Q: What is the target, and which site is in question?

A: It is an HTH MarR-type domain-containing protein from Actinomycetes. The site is a surface of helices, strands and loops, mostly in its C-terminal half. Nothing here is measured: structures and outcomes are all predictions.

Q: The target sequence is: MTTRAPADHASAPSQVPGTRPRLTGTGTSTGAGTVTGTAALAGERGPAPVPAAQARPSVLAGELRVAIGRSARRIRAERGEADLSEAQFGVLAALTAVGPMTPGALAEREHVRPPSMTRTVNSLVELGLVVKTGHPTDGRQITVALTSAGEAEVRETRRRRDAWLTRRLATLTSDERVLLVRAAELLRRIAAQ

The starting binder, a nanobody numbered sequentially along its chain, is: EVQLVESGGGTVQPGGSLRLSCEVSGTDVSRSAAGWDRQAPGKQRELVATINRRGRILYADSVKGRFAISRDKDKNTVYLEMNNLKPEDTAVYYCDVAYKVPGTILGYESWGQGTQVTVSS

A model of the two together, with the target as the first chain:
């Protein structure tokens, strides 16, 4: 924390000690500073400066891994009306993105063993969310395709996840949301390679 | 062999109501996923409502609050109650059913031939 330092108007930053020389106000800081700074009436200032040490790749990697992981788990907790497992929804999402696929291709894409994928696909067939049909060019193969109900379940799940996230984003300031737009661009770039 | 026969379409004024019926033969509708799609002239077919095998229901945003889907095991029939109809609801409405072929891993989704709903002032 904390910080205590007191933060902005609700509380000014503390004092995130370990940190900057008061310095002189120069750009050089030491350690994980806290601290000092006068909260001007400019409560309209942006977020407090981040100590340079926290932006080092090795330090930032740990913080991002935790934050991304927690955020993703919370988003996935929002489920559609069918209350699908993560594995079940993953199959529907893959079929939405790619179109009809063999169970083997699904297993490879989802990084699971073929018997596990077979069980997941069969459960979705029993729910009426997918069908298995003959492959269009090789009658010995089976393809898995979404039904109308399966398509609707993907849309509803995505709508619920976006609605939840929209409500959470609305509790942030405009500047914080702008920061997240830029962060999302960076995360897409990092994940691309 | 699954067959679906839609009925109950017609012409109504805006604000009116209709009830569509879809009689299903060849599979047990209470153990299948079912739904209604529609296609307006010059547009792609779109989902209207679905009820999955466990009874969970989803609606397109454009009909939520106005339409209600249900099924009747005794009559093996799927219904769509349509209230407060608008000109935008004018379309051919198709019933669909997703079912499993007994004794196999194969399944299919079948549609009927459709019933016309026209909402005009």
């Amino acid at each position: 924390m904390t910080t205590r330092a007191p933060a902005d108007h609700a509380s000014a930053p503390s004092q995130v000690p370990g940190t900057r020389p008061r310095l002189t106000g120069t750009g050089t800081s030491t350690g994980a500073g806290t601290v000092t700074g006068t909260a001007a009436l400019a409560g309209e200032r942006g977020p407090a400066p981040v100590p340079a040490a926290q932006a080092r790749p090795s330090v930032l990697a740990g913080e991002l891994r935790v934050a991304i992981g927690r955020s993703a788990r919370r988003i996935r907790a929002e489920r559609g009306e069918a209350d699908l497992s993560e594995a079940q929804f993953g199959v529907l999402a893959a079929l939405t993105a790619v179109g009809p696929m063999t169970p083997g291709a699904l297993a490879e894409r989802e990084h699971v063993r073929p018997p596990s994928m077979t069980r997941t696909v069969n459960s979705l067939v029993e729910l009426g969310l997918v069908v298995k049909t003959g492959h269009p060019t090789d009658g010995r193969q089976i393809t898995v395709a979404l039904t109308s109900a399966g398509e609707a379940e993907v849309r509803e799940t995505r709508r619920r996840r976006d609605a939840w996230l929209t409500r959470r984003l609305a509790t942030l300031t405009s500047d914080e949301r702008v920061l997240l737009v830029r962060a999302a661009e960076l995360l897409r770039r990092i994940a691309a390679q | 062999e699954v067959q679906l026969v839609e009925s109950g379409g017609g012409t109504v004024q805006p604000g009116g109501s209709l009830r569509l019926s879809c009689e299903v033969s060849g599979t047990d509708v209470s153990r299948s996923a079912a739904g209604w799609d529609r296609q307006a002239p010059g547009k792609q077919r779109e989902l209207v409502a679905t009820i999955n095998r466990r009874g969970r229901i989803l609606y397109a945003d454009s009909v939520k609050g106005r339409f209600a889907i249900s099924r009747d095991k005794d009559k093996n029939t799927v219904y769509l109650e349509m209230n407060n109809l608008k000109p935008e609801d004018t379309a051919v409405y198709y019933c669909d059913v997703a079912y499993k072929v007994p004794g196999t891993i194969l399944g299919y989704e079948s549609w009927g031939q459709g019933t016309q709903v026209t909402v005009s002032s």

Does R53Y in CDR2, with K100S in CDR3, give this binder better affinity?

A: No, predicted affinity is poorer. Neither the start nor the mutant has a reliable placement on the target, so contacts cannot explain why. The start remains the working design.

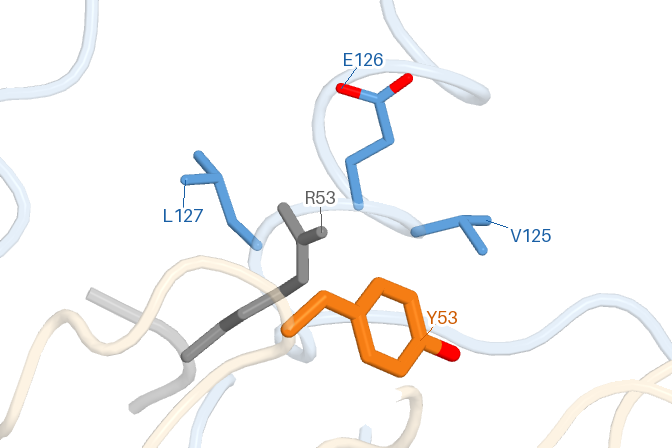
R53Y near target V125, E126 and L127, with the old side chain gray, the new one orange and target residues blue. Only one of the repeated predictions is pictured each time, with dashes for its possible hydrogen bonds; the text follows the consensus of the predictions, so the two can differ.

Q: Can R56L in CDR2, with G107L in CDR3, be regarded as beneficial?

A: No, the pair is predicted to be detrimental. The binder's position is still uncertain, leaving the cause unknown.

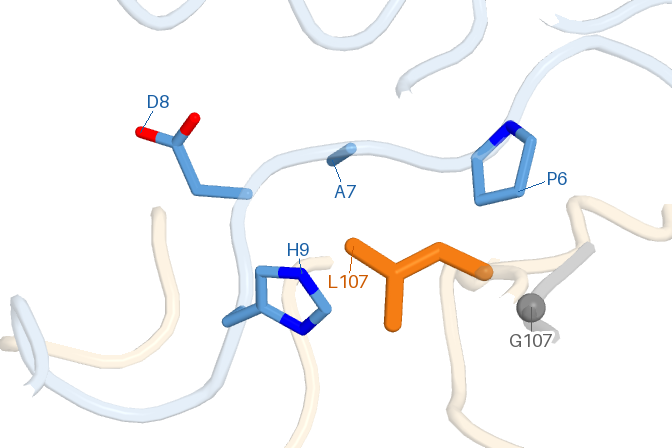
G107L near target P6, A7, D8 and H9, with the old binder laid onto the new pose.

Q: Is the CDR3 mutant with I105N and Y108M an improvement?

A: No, it is a predicted step backward, again without dependable contacts to interpret.

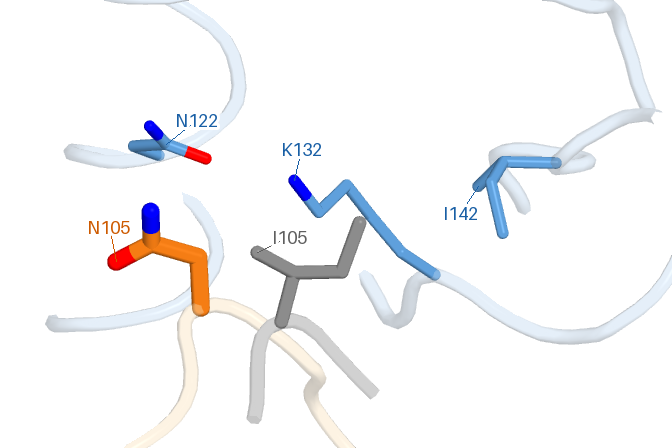
I105N near target N122, K132 and I142.

Q: Do D96F and G107D, both in CDR3, give better affinity?

A: No, computed affinity is poorer, and no clear binding mode emerges to explain it.

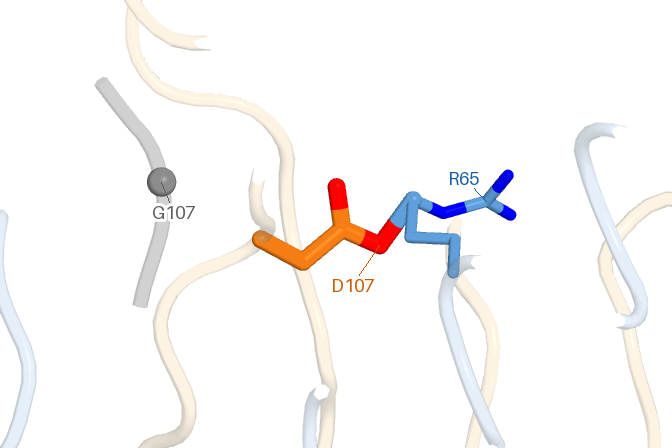
G107D near target R65, with the old binder laid onto the new pose.

Q: Can I105V and E109Q in CDR3 be considered beneficial?

A: Yes, the predicted benefit is large, and this becomes the working design. The binder now has a defined position. Q109 rests against target T147 and hydrogen-bonds to both the backbone and side chain of S148, while V105 only grazes target K132. Glutamine can donate hydrogen bonds where glutamate cannot, which may explain the gain, though neither mutation is tested alone.

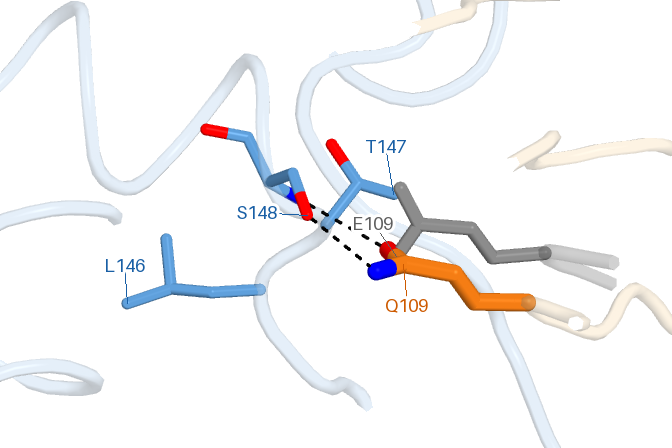
E109Q near target L146, T147 and S148.

Q: Next to V105, binder L106 packs against target T133. Is the mutant with V105L and L106P an improvement?

A: No, it is a large predicted step backward, and the placement becomes uncertain. Proline may distort CDR3 while removing leucine's packing, but V105L could contribute.

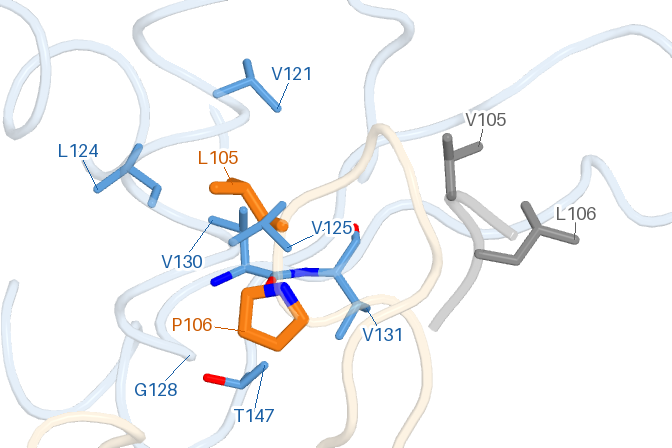
L106P and V105L laid onto the earlier design's pose, near target residues including V125, V130 and V131.

Q: Binder R53 lies against target E126, L127 and G128, forms a salt bridge with E126, and hydrogen-bonds to the backbones of V125 and L127. Does R53I give better affinity?

A: Yes, predicted affinity is better, and R53I is kept. Isoleucine retains the packing and the backbone bond to L127, giving up the salt bridge and the V125 bond. Compact, nonpolar packing seems to matter more here than charge.

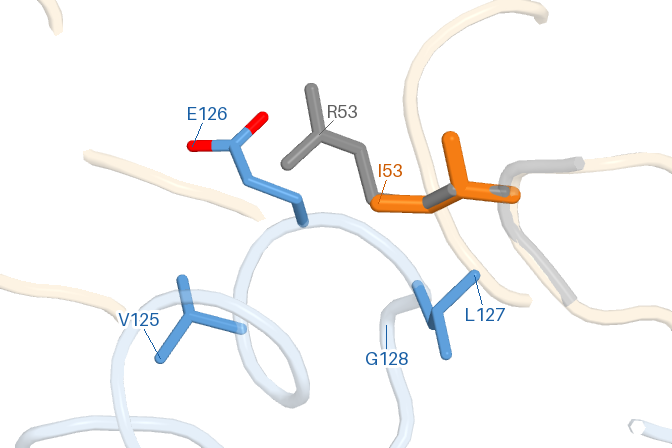
R53I near target V125, E126, L127 and G128.

Q: Binder Y108 only brushes target V131 and T133. Can Y108E be regarded as beneficial?

A: No, it is predicted to be highly detrimental, leaving no dependable binding mode. Such light contacts do not explain the loss; a negative charge may be poorly tolerated here.

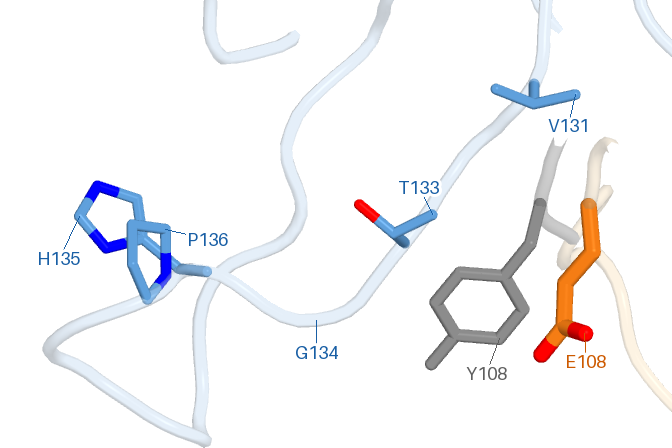
Y108E near target V131 and T133 through P136.

Q: Binder R56 packs and forms a salt bridge with target E81, and L106 now leans on target I142. Is the mutant with R56K and L106D an improvement?

A: No, predicted binding is far worse. K56 still touches E81 but loses the salt bridge, and D106 merely skims target V125 and K132. New contacts appear, including binder D37 with target S148, but I53 and Q109 lose their hydrogen bonds to the target backbone. Replacing leucine with a charged residue may shift the interface, though R56K could share the blame.

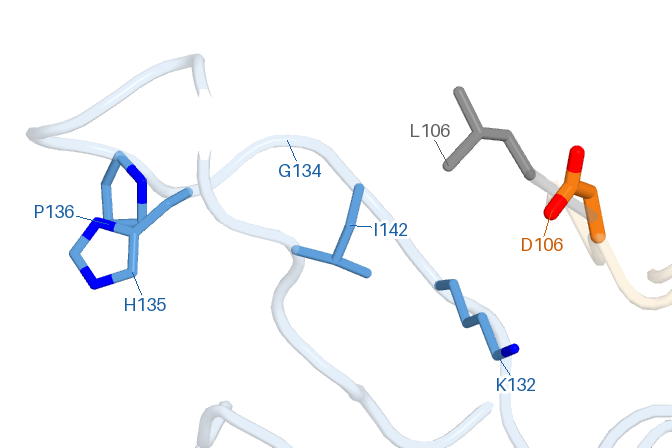
L106D near target K132, G134, H135, P136 and I142.

Q: Binder K100 forms a salt bridge with target E126, while Y108 lightly touches target V131 and T133. Do K100A and Y108K give better affinity?

A: No, expected affinity is much poorer, and the binder has no settled position. Losing the salt bridge is a plausible cause, but the two effects cannot be separated.

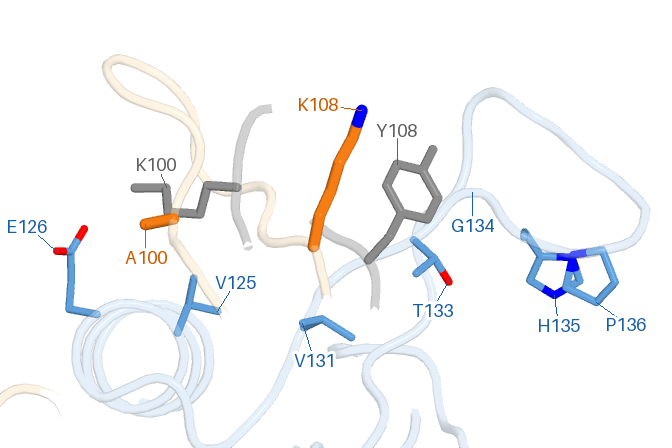
Y108K and K100A near target residues including E126, V131 and T133.

Q: Binder I53 covers target E126 through G128, and G107 shares a backbone hydrogen bond with target K132. Can I53N with G107P be considered beneficial?

A: No, the pair is strongly detrimental in the prediction, and the placement is unreliable. Proline lacks a backbone NH and may disrupt pairing with the K132 strand, while asparagine may pack less well than isoleucine.

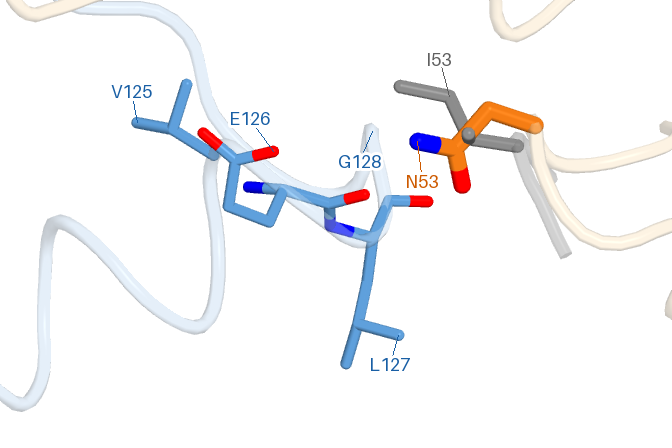
I53N laid onto the earlier design's pose, near target V125 through G128.

Q: In CDR2, R56 pairs with target E81, and L58 sits against target E81, A152, E153 and E156. Is the mutant with R56N and L58N an improvement?

A: Yes, it is a predicted improvement, and both mutations join the working design. N56 trades the salt bridge for a hydrogen bond to E81's backbone, touching target E81 and A82. N58 keeps most of leucine's packing and hydrogen-bonds to E153. The backbone of binder L47 also gains a bond to target R155. Small amides seem to suit this acidic patch, although the credit belongs to the pair.

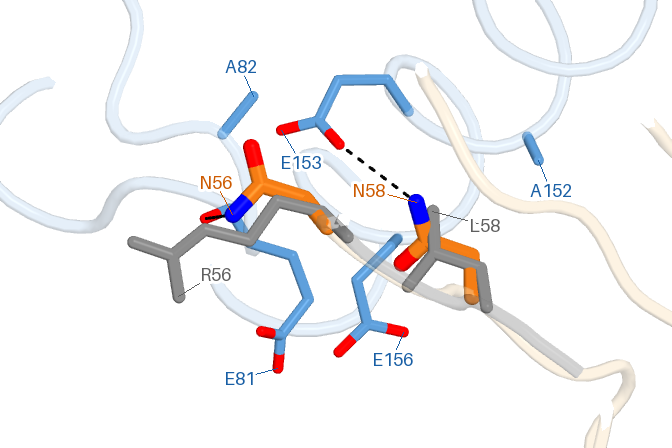
L58N and R56N near target E81, A82, A152, E153 and E156.

Q: Binder Y59 just reaches target R155, and Y108 grazes target V131. Do Y59M and Y108R give better affinity?

A: No, predicted affinity is about equal, so neither is kept. M59 makes no consistent contact, and R108 still grazes V131. Apparently neither aromatic ring is essential. Tolerance of arginine also hints that K100A, more than Y108K, drives the earlier loss.

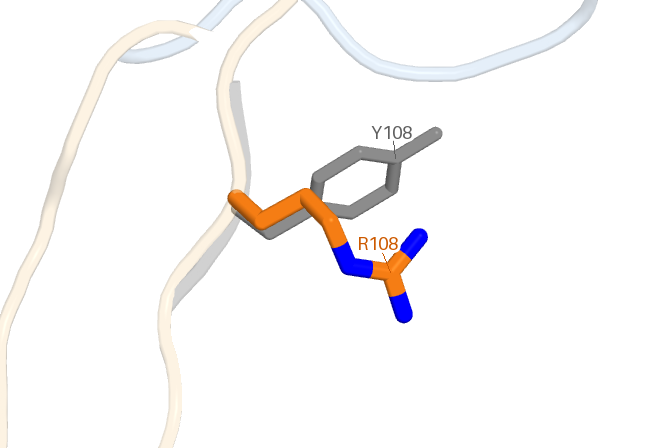
Y108R, with no target residue close enough to be drawn.

Q: Binder G107 meets target K132 backbone to backbone. Can G107S be regarded as beneficial?

A: No, it is predicted to be inconsequential, and glycine stays. Serine preserves that bond, adds another to K132's backbone and touches target V131, while binder Y108 settles against target T133. A small side chain appears to fit, but the extra contacts bring no computed advantage.

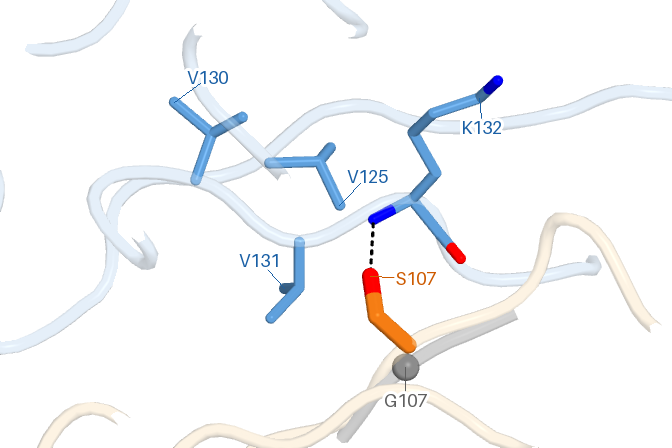
G107S near target V125, V130, V131 and K132.

Q: A33 in CDR1 rests on target G128, and binder Y59 brushes target R155. Is the mutant with A33L and Y59R an improvement?

A: No, it is a large predicted step backward, with no trustworthy placement. Leucine may be too bulky so close to the G128 loop, and arginine might repel R155; either could be responsible.

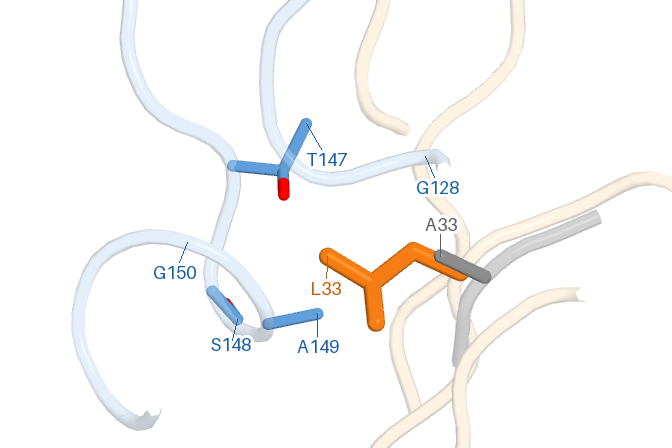
A33L laid onto the earlier design's pose, near target G128 and T147 through G150.

Q: Which design is best overall?

A: The one carrying R53I, R56N, L58N, I105V and E109Q. Its predicted binding is far better than the start's, and its interface is modelled with confidence.

Its sequence is: EVQLVESGGGTVQPGGSLRLSCEVSGTDVSRSAAGWDRQAPGKQRELVATINIRGNINYADSVKGRFAISRDKDKNTVYLEMNNLKPEDTAVYYCDVAYKVPGTVLGYQSWGQGTQVTVSS

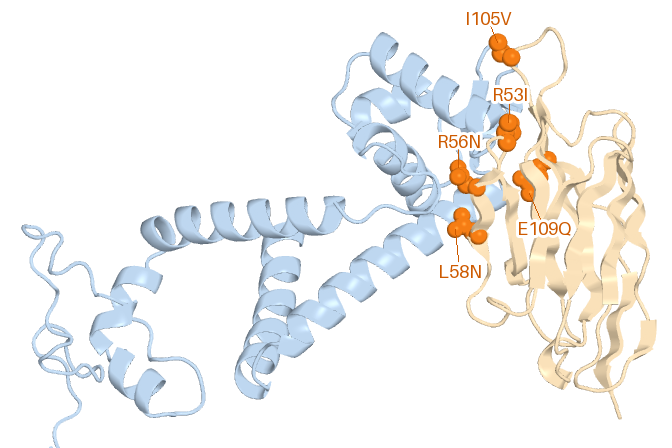
The whole final complex, with the target pale blue, the binder pale orange and side chains that differ from the start as orange spheres.

Q: What does this target want from a binder?

A: In CDR3, the predictions favor glutamine at 109 for hydrogen bonds to target S148, with valine at 105, nonpolar leucine at 106, and glycine or serine at 107 to pair with target K132's backbone. In CDR2, they favor isoleucine at 53 against target L127 and G128, and small amides at 56 and 58 beside target E81 and E153. Binder L47, T50, D96 and A98 add contacts along target T147 through A152.

They argue against glutamate at binder position 108. Less certainly, because these mutations come in pairs, they disfavor proline at 106 or 107, aspartate at 106, bulk at 33 and loss of K100. Extra contacts alone do not ensure better predicted binding.